Target, a GNAT acetyltransferase domain-containing protein from Candidatus Kryptonia: MSKIYIKIADVDEFENFNLSSPQSNPFQSINWLKSYAEIFDFSINTILVKKGDETVAGLILPIKKKFSFKISTPLLFTYYSGILFKNFHREKPQKQITEINESIAKIHEYLSQTLHFFVLKLHHTILDTRQFKWLGYKIKPRHTFILNTESPERIWDGFSNSLKRKIKYAQEQGFEVKKSNTVDKLAEHQILSYERTGRKFFVNIEKLKLLLEKLVERNMLQVYHLIDKTGEIIASRGISIWGDKAYDIVAGTQNKEIDFASHFLVWKILEDLSNYGVKEFDFCGADIPSVSFFKMQFGGEIKVSFEVSYAKGFLKILTK

Starting design, a 64-residue minibinder: MELSEEEIEKIIEKLYEIHEQINLQMELFDLDSVIDSDLSDEEKEEIYNAVGNIPDDLDFDDLF

Co-folded model of the target and the binder:
């Protein structure tokens, strides 16, 4: 009977497992975390769960030390940061479920001895959270829309009638959409839109530009600009492409109240991604009611993803 | 160096609150996508207010 154990992996061994997992995503790639580690102070930890010679699960974490505290929380723009599992491979569901739960228990044993507080944002394909509950985690549902992008015609046909009218109006205003290799406008637009909510952005603009530049350099981010009829860049959006899937992670506008600019920008992005061969687009968040309504108009499917968090010791009582 | 249980709890609660603000960022950029000239000033304010305020005493340097 093969024993389940934790292996500290090198980055290449981890990435090979990531690429084979049904939960594979860009936010858990080595290139994603390396881009952040060049700017922010944390260590990259990669672990594998082994059963004999098989790798059955994997996890990559940013770990930060603050005083005597060790913590891990998801990085900026990171929608998924959970456990990657080997695809279904056991003859019977009972064996598969048991192996998954034993893997979670081993990861918990390792993390709770190492960290005072950590958060895992599970991929939307992970629906069985019982082992986390039994181990005393706080479990919170988060929602997104995921859109099939196999064909621009099918995408358009799935839009609400209201969305179609808004896009046609924006088209008549002479808007254009172009890709860019530079990040300056994207960073500026992200900060402007964020701060119009009355909030101060987490990092200064120079650090944000540097981060986005590293993501573009490592092929983790594609930048799109909306250009008005005068040639001005009035909105920007950043997309991460991973295999045949895309992720909507950063955006903003030059000014408030530019009627239907984002509707048109998102449509042209979806058309471009579909023509490039992307088959699935994840909007990466639909829990704010007005934002959820906006994203719903594009005709995607609602998906739940579970966030699980753990605090060492007595905070379990407070977080339940 | 030697924090009380109560001090540790407050630190972890603050870290979770900062994490929630980072989660909000993943959607806040689209608030401008939903604001248009058909909305009243009251409706626009309701949209911004629905995302809540930043809790007092947050220190974002703790995460970055």
């Amino acid at each position: 009977m093969s024993k389940i154990y934790i292996k500290i992996a090198d980055v290449d061994e981890f990435e090979n497992f990531n690429l084979s997992s049904p939960q594979s995503n860009p936010f858990q790639s080595i290139n994603w975390l390396k881009s952040y580690a060049e700017i922010f102070d944390f260590s990259i930890n990669t672990i594998l769960v082994k059963k004999g010679d098989e790798t059955v699960a994997g996890l990559i974490l940013p770990i930060k030390k603050k005083f005597s505290f060790k913590i891990s929380t998801p990085l900026l723009f990171t929608y998924y940061s959970g456990i990657l599992f080997k695809n279904f491979h056991r003859e019977k569901p009972q064996k598969q479920i048991t192996e998954i739960n034993e893997s979670i228990a081993k990861i918990h044993e390792y993390l709770s001895q190492t960290l005072h507080f950590f958060v895992l944002k599970l991929h939307h394909t992970i629906l069985d959270t019982r082992q986390f509950k039994w181990l005393g985690y706080k479990i919170k549902p988060r929602h997104t829309f995921i859109l099939n992008t196999e064909s621009p015609e099918r995408i358009w046909d799935g839009f609400s009638n209201s969305l179609k009218r808004k896009i046609k109006y924006a088209q008549e205003q002479g808007f254009e959409v172009k890709k860019s290799n530079t990040v300056d406008k994207l960073a500026e637009h992200q900060i402007l839109s964020y701060e119009r909510t009355g909030r101060k952005f987490f990092v200064n603009i120079e650090k944000l530009k540097l981060l986005l530049e590293k993501l573009v350099e490592r092929n983790m981010l594609q930048v799109y600009h909306l250009i008005d009829k005068t040639g001005e860049i009035i909105a920007s959006r950043g997309i991460s492409i991973w295999g045949d899937k895309a992720y909507d992670i950063v955006a903003g506008t030059q000014n408030k109240e530019i009627d239907f600019a984002s509707h048109f920008l998102v449509w042209k992005i979806l058309e471009d991604l579909s023509n490039y061969g992307v088959k699935e687009f994840d909007f990466c968040g639909a829990d704010i009611p007005s934002v959820s309504f906006f994203k719903m108009q594009f005709g995607g499917e609602i998906k739940v993803s579970f966030e699980v968090s753990y605090a060492k010791g007595f905070l379990k009582i407070l977080t339940k | 160096m030697e924090l009380s249980e109560e001090e540790i709890e407050k630190i972890i609660e603050k870290l979770y609150e900062i994490h929630e603000q980072i989660n909000l960022q993943m959607e806040l950029f689209d608030l401008d996508s939903v604001i248009d000239s058909d909305l009243s000033d009251e409706e626009k304010e309701e949209i911004y207010n629905a995302v809540g305020n930043i809790p007092d005493d947050l220190d974002f340097d703790d995460l970055f």

All structures and binding effects described here were computed, and however plausible, none was measured.

The binder's long first helix lay across an extended site. Its early turns met a hydrophobic patch at target Phe69, Ile71 and Phe117. Its later turns reached more polar surroundings, including target Lys121, Arg196, Arg237, Lys295 and the loop from Gly285 to Ile288. The binder's connecting loop passed target Asp259, and beyond a second helix its tail rested against target Phe40, Leu76 and Phe202.

## Mutant 1: Q21Y, D36S

Binder Gln21 hydrogen-bonded to target Arg199 and lay against Phe202, while binder Asp36, in the connecting loop, touched target Phe260. The mutant was far less likely to bind, by the model, and was dropped. It could not be placed reliably on the target. A bulky tyrosine may have fitted poorly in the glutamine's place, but either edit could have been responsible.

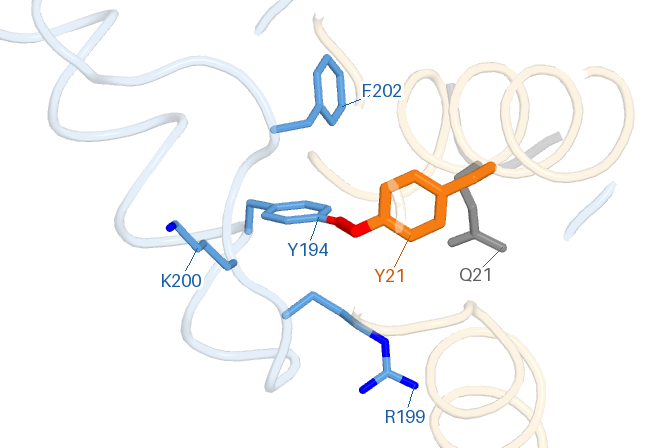
Q21Y, with the old side chain in gray, the new one in orange, and target Tyr194, Arg199, Lys200 and Phe202 in blue. Throughout, dashed lines are the polar contacts of just the one model drawn; the text counts only contacts that most of the models share.

## Mutant 2: Y16I, E27D, L63I

In the first helix, binder Tyr16 touched target Phe117 and Lys138 and hydrogen-bonded to Glu307. Binder Glu27 bonded to the backbone of target Asp287 and Ile288, and tail residue Leu63 only grazed the target. These edits were predicted to improve binding, and the mutant became the best design so far.

Asp27 kept the backbone bonds and added target Ala286, which suggested that the shorter carboxylate nested better against that loop's amides. Ile16 retained only target Phe117, and Ile63 had no consistent partner. Elsewhere, the binder's N-terminus gained contacts with target Phe67, Ser68 and Phe69, while binder Glu20 lost its salt bridges. No single edit could be credited.

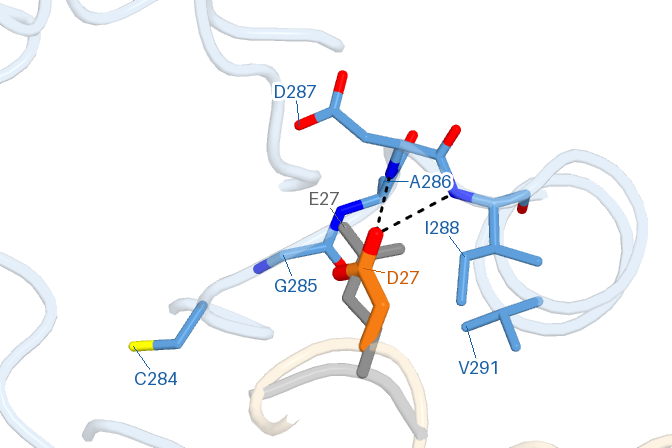
E27D beside the target loop from Cys284 to Ile288, and Val291.

## Mutant 3: L3K, L15F, H19Y

Binder Leu3 rested on target Lys66, Phe67 and Phe69, and binder Leu15 on target Ile71 and Phe117. Binder His19 touched target Pro74 and Val119 and hydrogen-bonded to Glu307. Predicted affinity decreased sharply, and the edits were discarded. No dependable pose emerged. Larger rings on neighboring helical turns may have crowded the interface, and lysine probably suited the aromatic patch poorly.

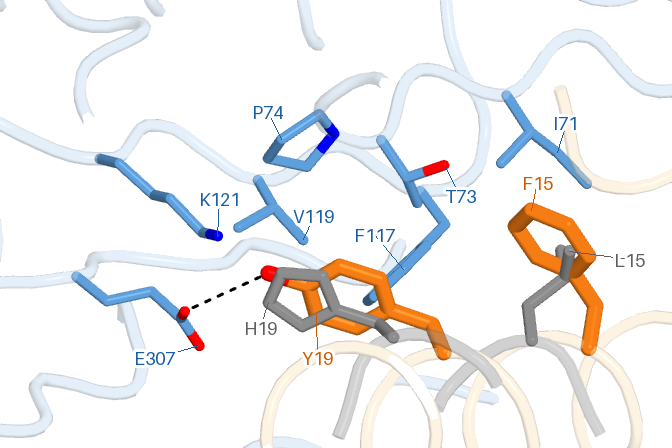
H19Y and L15F near target Ile71, Pro74, Phe117, Val119 and Glu307.

## Mutant 4: M26D, F29K

Late in the first helix, binder Met26 contacted target Phe77, Tyr79 and Ile249, and binder Phe29 lay along the target strand from Asp248 to Ala251. Exchanging these hydrophobic residues for charged ones was computed to be favorable, and both edits were carried forward.

Asp26 stayed against target Tyr79 and formed a salt bridge with Arg142. Lys29 still followed the strand and now hydrogen-bonded to the backbone of target Asp248, Phe283 and Cys284. Its methylenes plausibly replaced the ring's packing while backbone carbonyls accommodated its charge, despite target Lys295 nearby. The two edits' contributions were not separated.

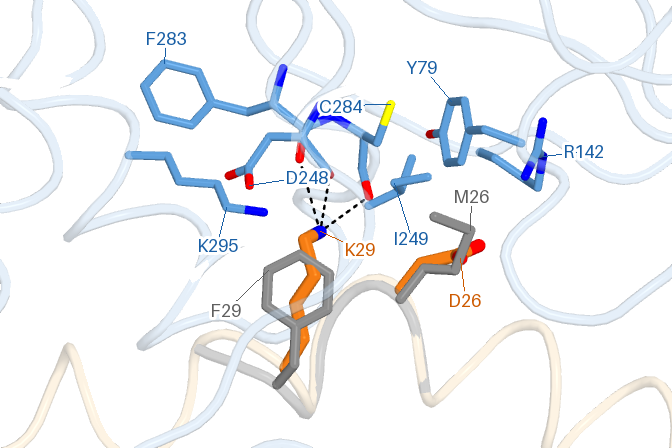
F29K and M26D among target Tyr79, Arg142, Asp248, Ile249, Phe283, Cys284 and Lys295.

## Mutant 5: L15A, F60Y

Binder Leu15 now touched only target Ile71, and tail residue Phe60 sat against target Phe40 and Phe202. Predicted affinity increased, making this the best design so far.

Tyr60 preserved the aromatic contacts, added target Leu76 and Val203, and hydrogen-bonded to the Leu76 backbone. Its own backbone paired with that of target Phe202. Ala15 made only faint contact, while binder Gln21 gained a bond to target Tyr194. The new hydroxyl may have anchored the tail, although the smaller residue at position 15 could also have helped the helix settle.

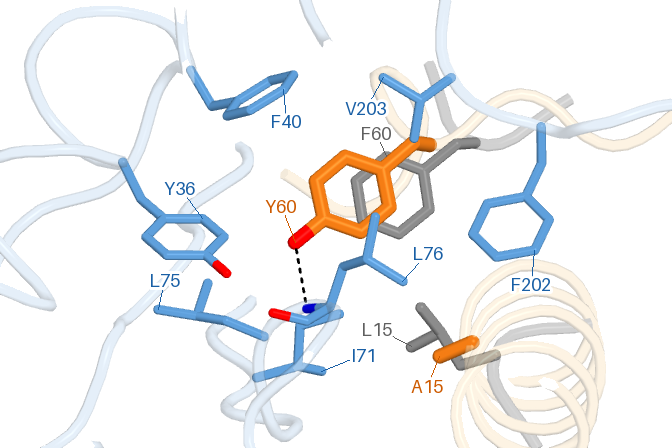
F60Y and L15A with target Phe40, Ile71, Leu76, Phe202 and Val203.

## Mutant 6: N23W, F64D

Binder Asn23, midway along the first helix, hydrogen-bonded to target Lys121 and Glu307. The binder's terminal Phe64 nestled among target Phe40, Phe42, Thr73, Pro74 and Leu75. The pair was predicted to impair binding severely and was not kept.

Trp23 still bonded to target Glu307 but merely leaned on Lys121 and Arg142. Asp64 left the hydrophobic patch and touched only target Lys66, and binder Ser37 lost its bonds to target Asp259. Losing the terminal ring was a likely cost, since a carboxylate is hard to bury against nonpolar groups.

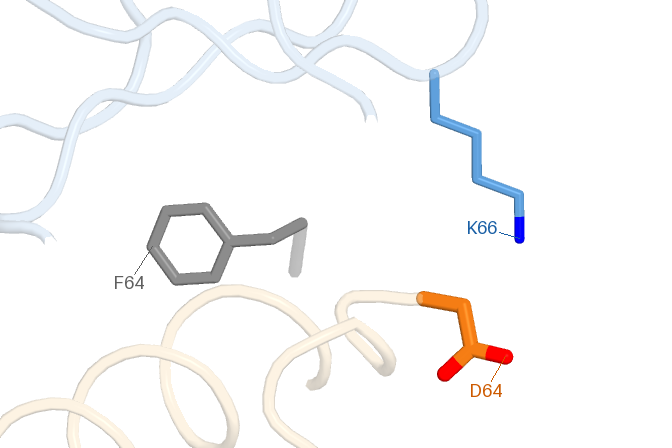
F64D near target Lys66, with the old binder superimposed on the new pose.

## Mutant 7: Q21D, K29F, D59F

Binder Gln21 bonded to target Tyr194 and Arg199, binder Lys29 to the target backbone, and tail residue Asp59 just brushed target Phe202. By the model, this mutant was much less likely to bind, and it was set aside.

There was no trustworthy pose to inspect. Phenylalanine could not supply lysine's hydrogen bonds, but earlier designs had docked with Phe29, so that reversal seemed an incomplete explanation. Aspartate may also have been too short to reach the partners of Gln21.

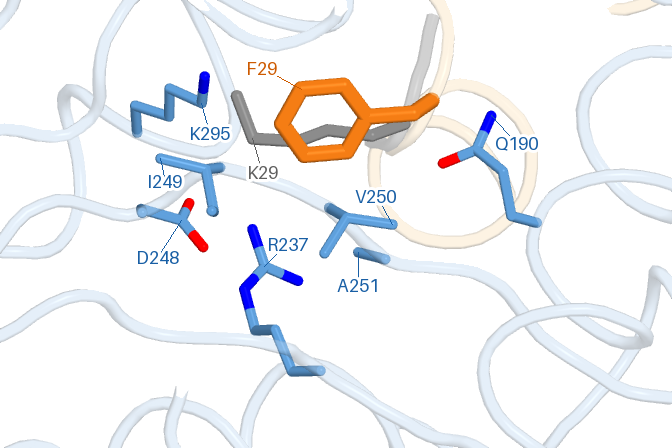
K29F beside target Gln190, Arg237, Asp248 to Ala251, and Lys295.

## Mutant 8: D26H, S37H, F64H

In the best design so far, binder Asp26 contacted only target Tyr79, binder Ser37 hydrogen-bonded to target Asp259, and binder Phe64 occupied its hydrophobic patch. The histidines were computed to be unfavorable and were not retained.

His26 added contact with target Phe77 and a bond to Lys121, but His37 found no stable partner. His64 bonded to target Thr73 and the Pro74 backbone while giving up Phe40 and Phe42. The new polar bonds apparently did not repay the lost aromatic packing and loop contacts.

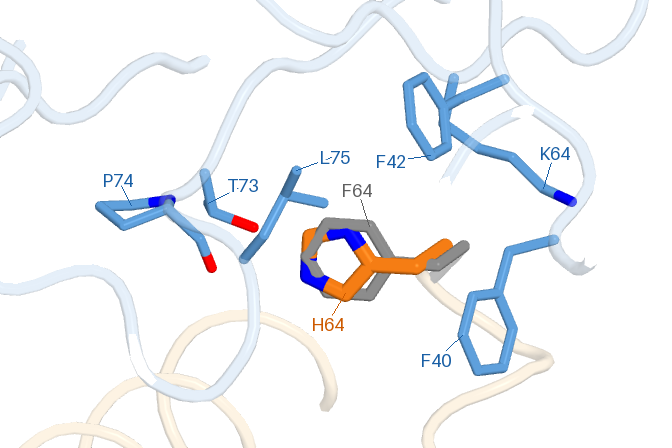
F64H among target Phe40, Phe42, Lys64, Thr73, Pro74 and Leu75.

## Mutant 9: D30S, V34N, Y60I

Binder Asp30 formed salt bridges with target Arg237 and Lys295, binder Val34 touched target Ser290 and Phe294, and binder Tyr60 lay between target Phe40, Leu76 and Phe202. A large decrease in predicted affinity ruled this mutant out.

Ser30 held a hydrogen bond to target Arg237, Asn34 made no lasting contact, and Ile60 lost its packing and bond with target Leu76. Binder Ser37 also released target Asp259. Reduced packing at positions 34 and 60 was a plausible cause, though the edits were not tested apart.

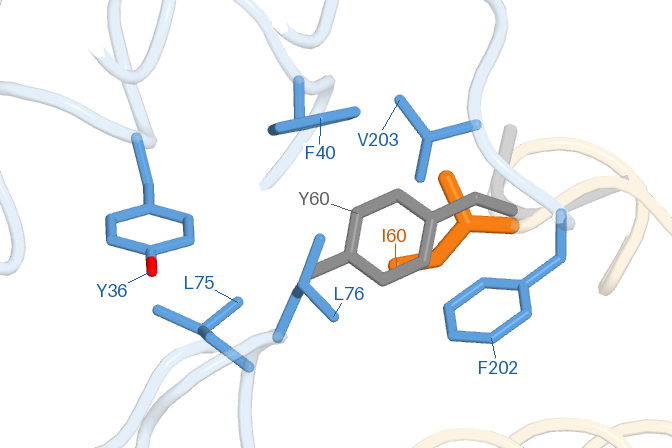
Y60I with target Tyr36, Phe40, Leu75, Leu76, Phe202 and Val203.

## Mutant 10: S37T, K44M

Binder Ser37 bonded to target Asp259 through side chain and backbone, and Lys44, in the binder's second helix, formed a salt bridge with target Glu257. The edits were predicted to impair binding and were dropped.

Thr37 touched target Glu257 without bonding to Asp259, and Met44 rested against target Lys256. Simple packing had replaced polar interactions, which probably suited this acidic loop less well. Threonine kept a hydroxyl, but its branch may have altered the local geometry.

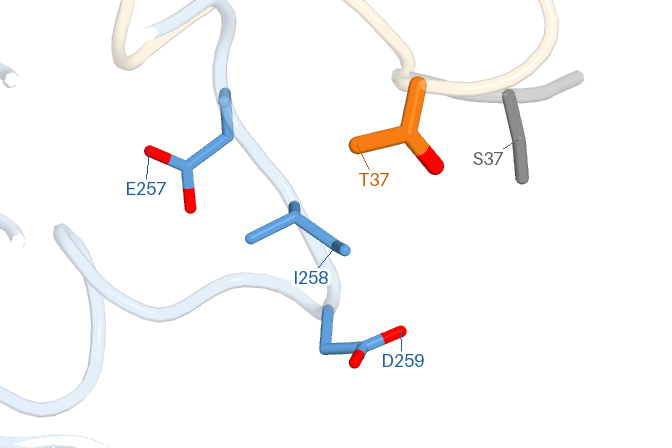
S37T beside target Glu257, Ile258 and Asp259.

## Mutant 11: D32L, I63E

Near the end of the first helix, binder Asp32 hydrogen-bonded to target Ser193 and Thr253 and paired with the charge of Arg196. Binder Ile63 by now touched target Ile71. The combination was computed to be strongly unfavorable and was discarded.

The model gave no convincing placement. Leucine could make none of the aspartate's polar interactions, and glutamate brought charge to a nonpolar contact, so either mismatch might have contributed.

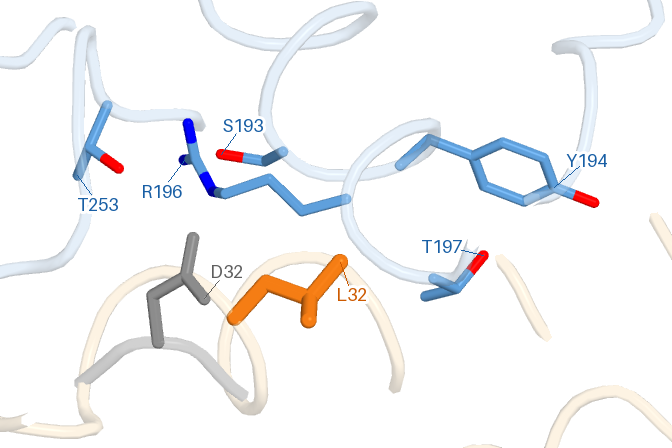
D32L among target Ser193, Tyr194, Arg196, Thr197 and Thr253.

## Mutant 12: I8V, D30N

Binder Ile8, early in the first helix, touched target Phe69. Binder Asp30 bridged target Arg237 and Lys295 but also sat near the negative charge of Asp248. Predicted affinity was essentially unchanged, and the best design so far stood.

Val8 still reached target Phe69, and Asn30 hydrogen-bonded to target Arg237 without the salt bridges. Relief from repulsion by target Asp248 may have offset the lost attraction, so a charge at position 30 appeared dispensable.

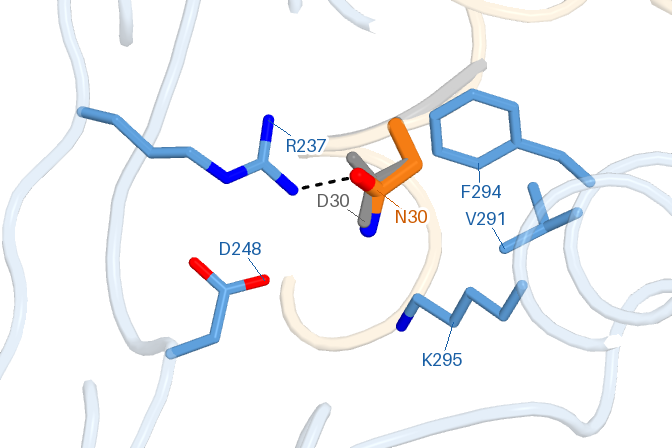
D30N with target Arg237, Asp248, Val291, Phe294 and Lys295.

## Mutant 13: S33H, L58Y

Binder Ser33 hydrogen-bonded to target Ser262 and touched Phe294, while tail residue Leu58 scarcely reached target Phe202. The model made this mutant far less likely to bind, and neither edit was kept.

His33 retained the serine's partners and added a bond to target Arg237, and Tyr58 remained peripheral. These local contacts did not explain the result. Binder Ser37 did lose target Asp259, and binder Ile22 lost target Leu75, so the added bulk may have shifted the binder.

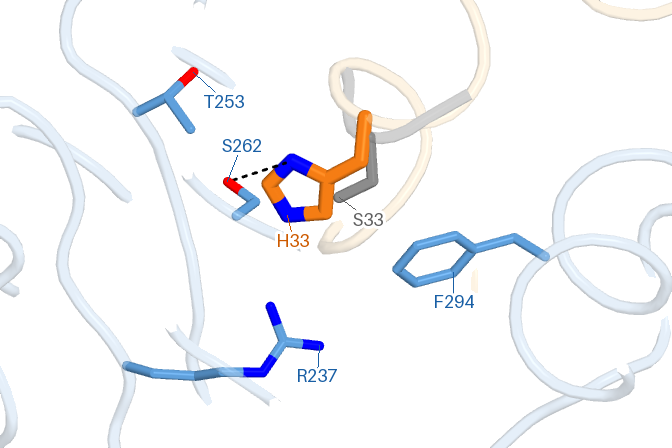
S33H near target Arg237, Thr253, Ser262 and Phe294.

## Mutant 14: L24H, K29A

Binder Leu24 lay against target Arg199 and Ile288, and binder Lys29 reached the backbone of target Asp248, Phe283 and Cys284. These edits were predicted to impair binding greatly and were abandoned.

His24 and Ala29 hardly met the target. Binder Gln21 also lost its bond to target Arg199, as did binder Asp27 to target Ala286. Alanine presumably left the lysine's space empty, and with the leucine also gone, the helix may have sat more loosely.

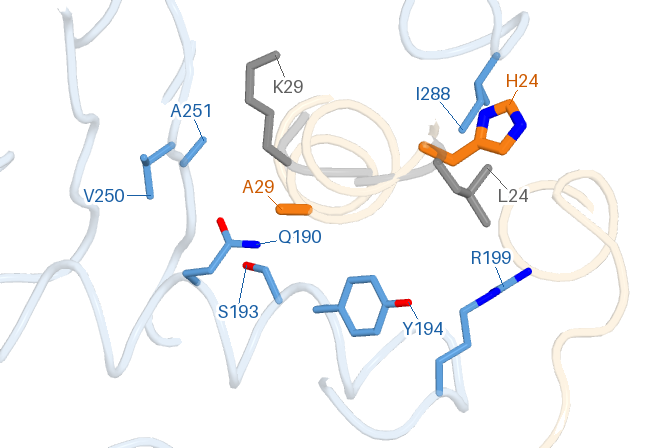
K29A and L24H with target Gln190, Tyr194, Arg199, Ala251 and Ile288.

## Mutant 15: E2L, L31Q

Near the N-terminus, binder Glu2 hydrogen-bonded to target Ser68. Binder Leu31 skimmed target Thr197, Ser290 and Val291. Predicted affinity decreased, and the edits were not adopted.

Leu2 lost the hydrogen bond, Gln31 stayed marginal, and binder Ser37 again let go of target Asp259. Those lost bonds may have accounted for the decrease, though the contacts did not show why the loop changed.

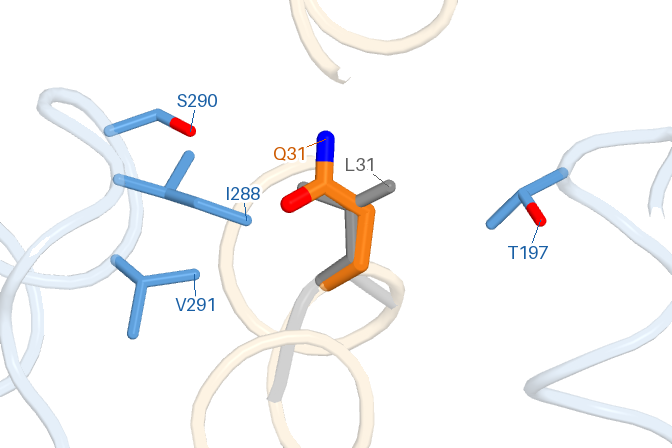
L31Q near target Thr197, Ile288, Ser290 and Val291.

## The resulting design

Mutant 5 was the best overall, carrying L15A, Y16I, M26D, E27D, F29K, F60Y and L63I. By the model it was far more likely to bind than the starting design, and its interface was predicted with confidence.

Final sequence: MELSEEEIEKIIEKAIEIHEQINLQDDLKDLDSVIDSDLSDEEKEEIYNAVGNIPDDLDYDDIF

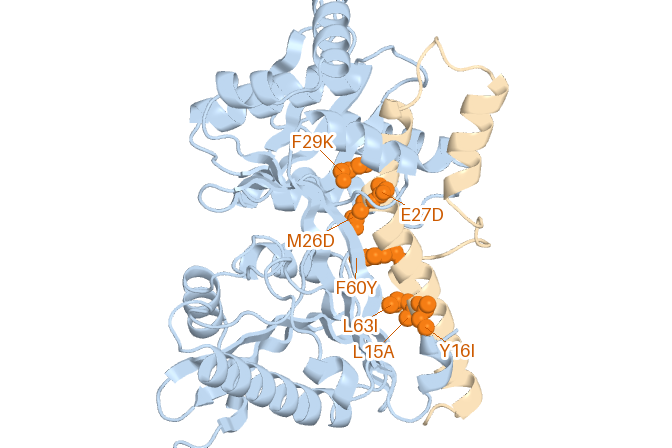
The whole final complex, with the target in pale blue, the binder in pale orange and the side chains that differ from the start as orange spheres.

## What the target wanted

The predictions favored a first helix with closely fitted polar groups. Binder Asp27 engaged the backbone of target Ala286 to Ile288, and the long Lys29 reached target backbone carbonyls, with binder Asp26 nearby. Binder Gln21, Asn23, Asp32 and the small Ser33 supplied further hydrogen bonds, while position 30 appeared to accept either an acid or an amide. Because edits always came in groups, these preferences remained inferences.

Nonpolar side chains were favored at binder positions 3 and 8, against target Phe69, and at 24 and 34 along the helix. In the tail, the predictions preferred Tyr60, which combined packing with a backbone bond, and Phe64 against target Phe40 and Phe42. Binder Ser37 and Lys44 suited the acidic target loop at Glu257 and Asp259, and many unfavorable mutants lost the Ser37 bonds.

The predictions disfavored combinations that put larger rings at binder positions 15, 19, 21, 23 or 33, removed the polar groups at 29, 32 or 44, or replaced the tail's Tyr60 or Phe64 with smaller or charged residues.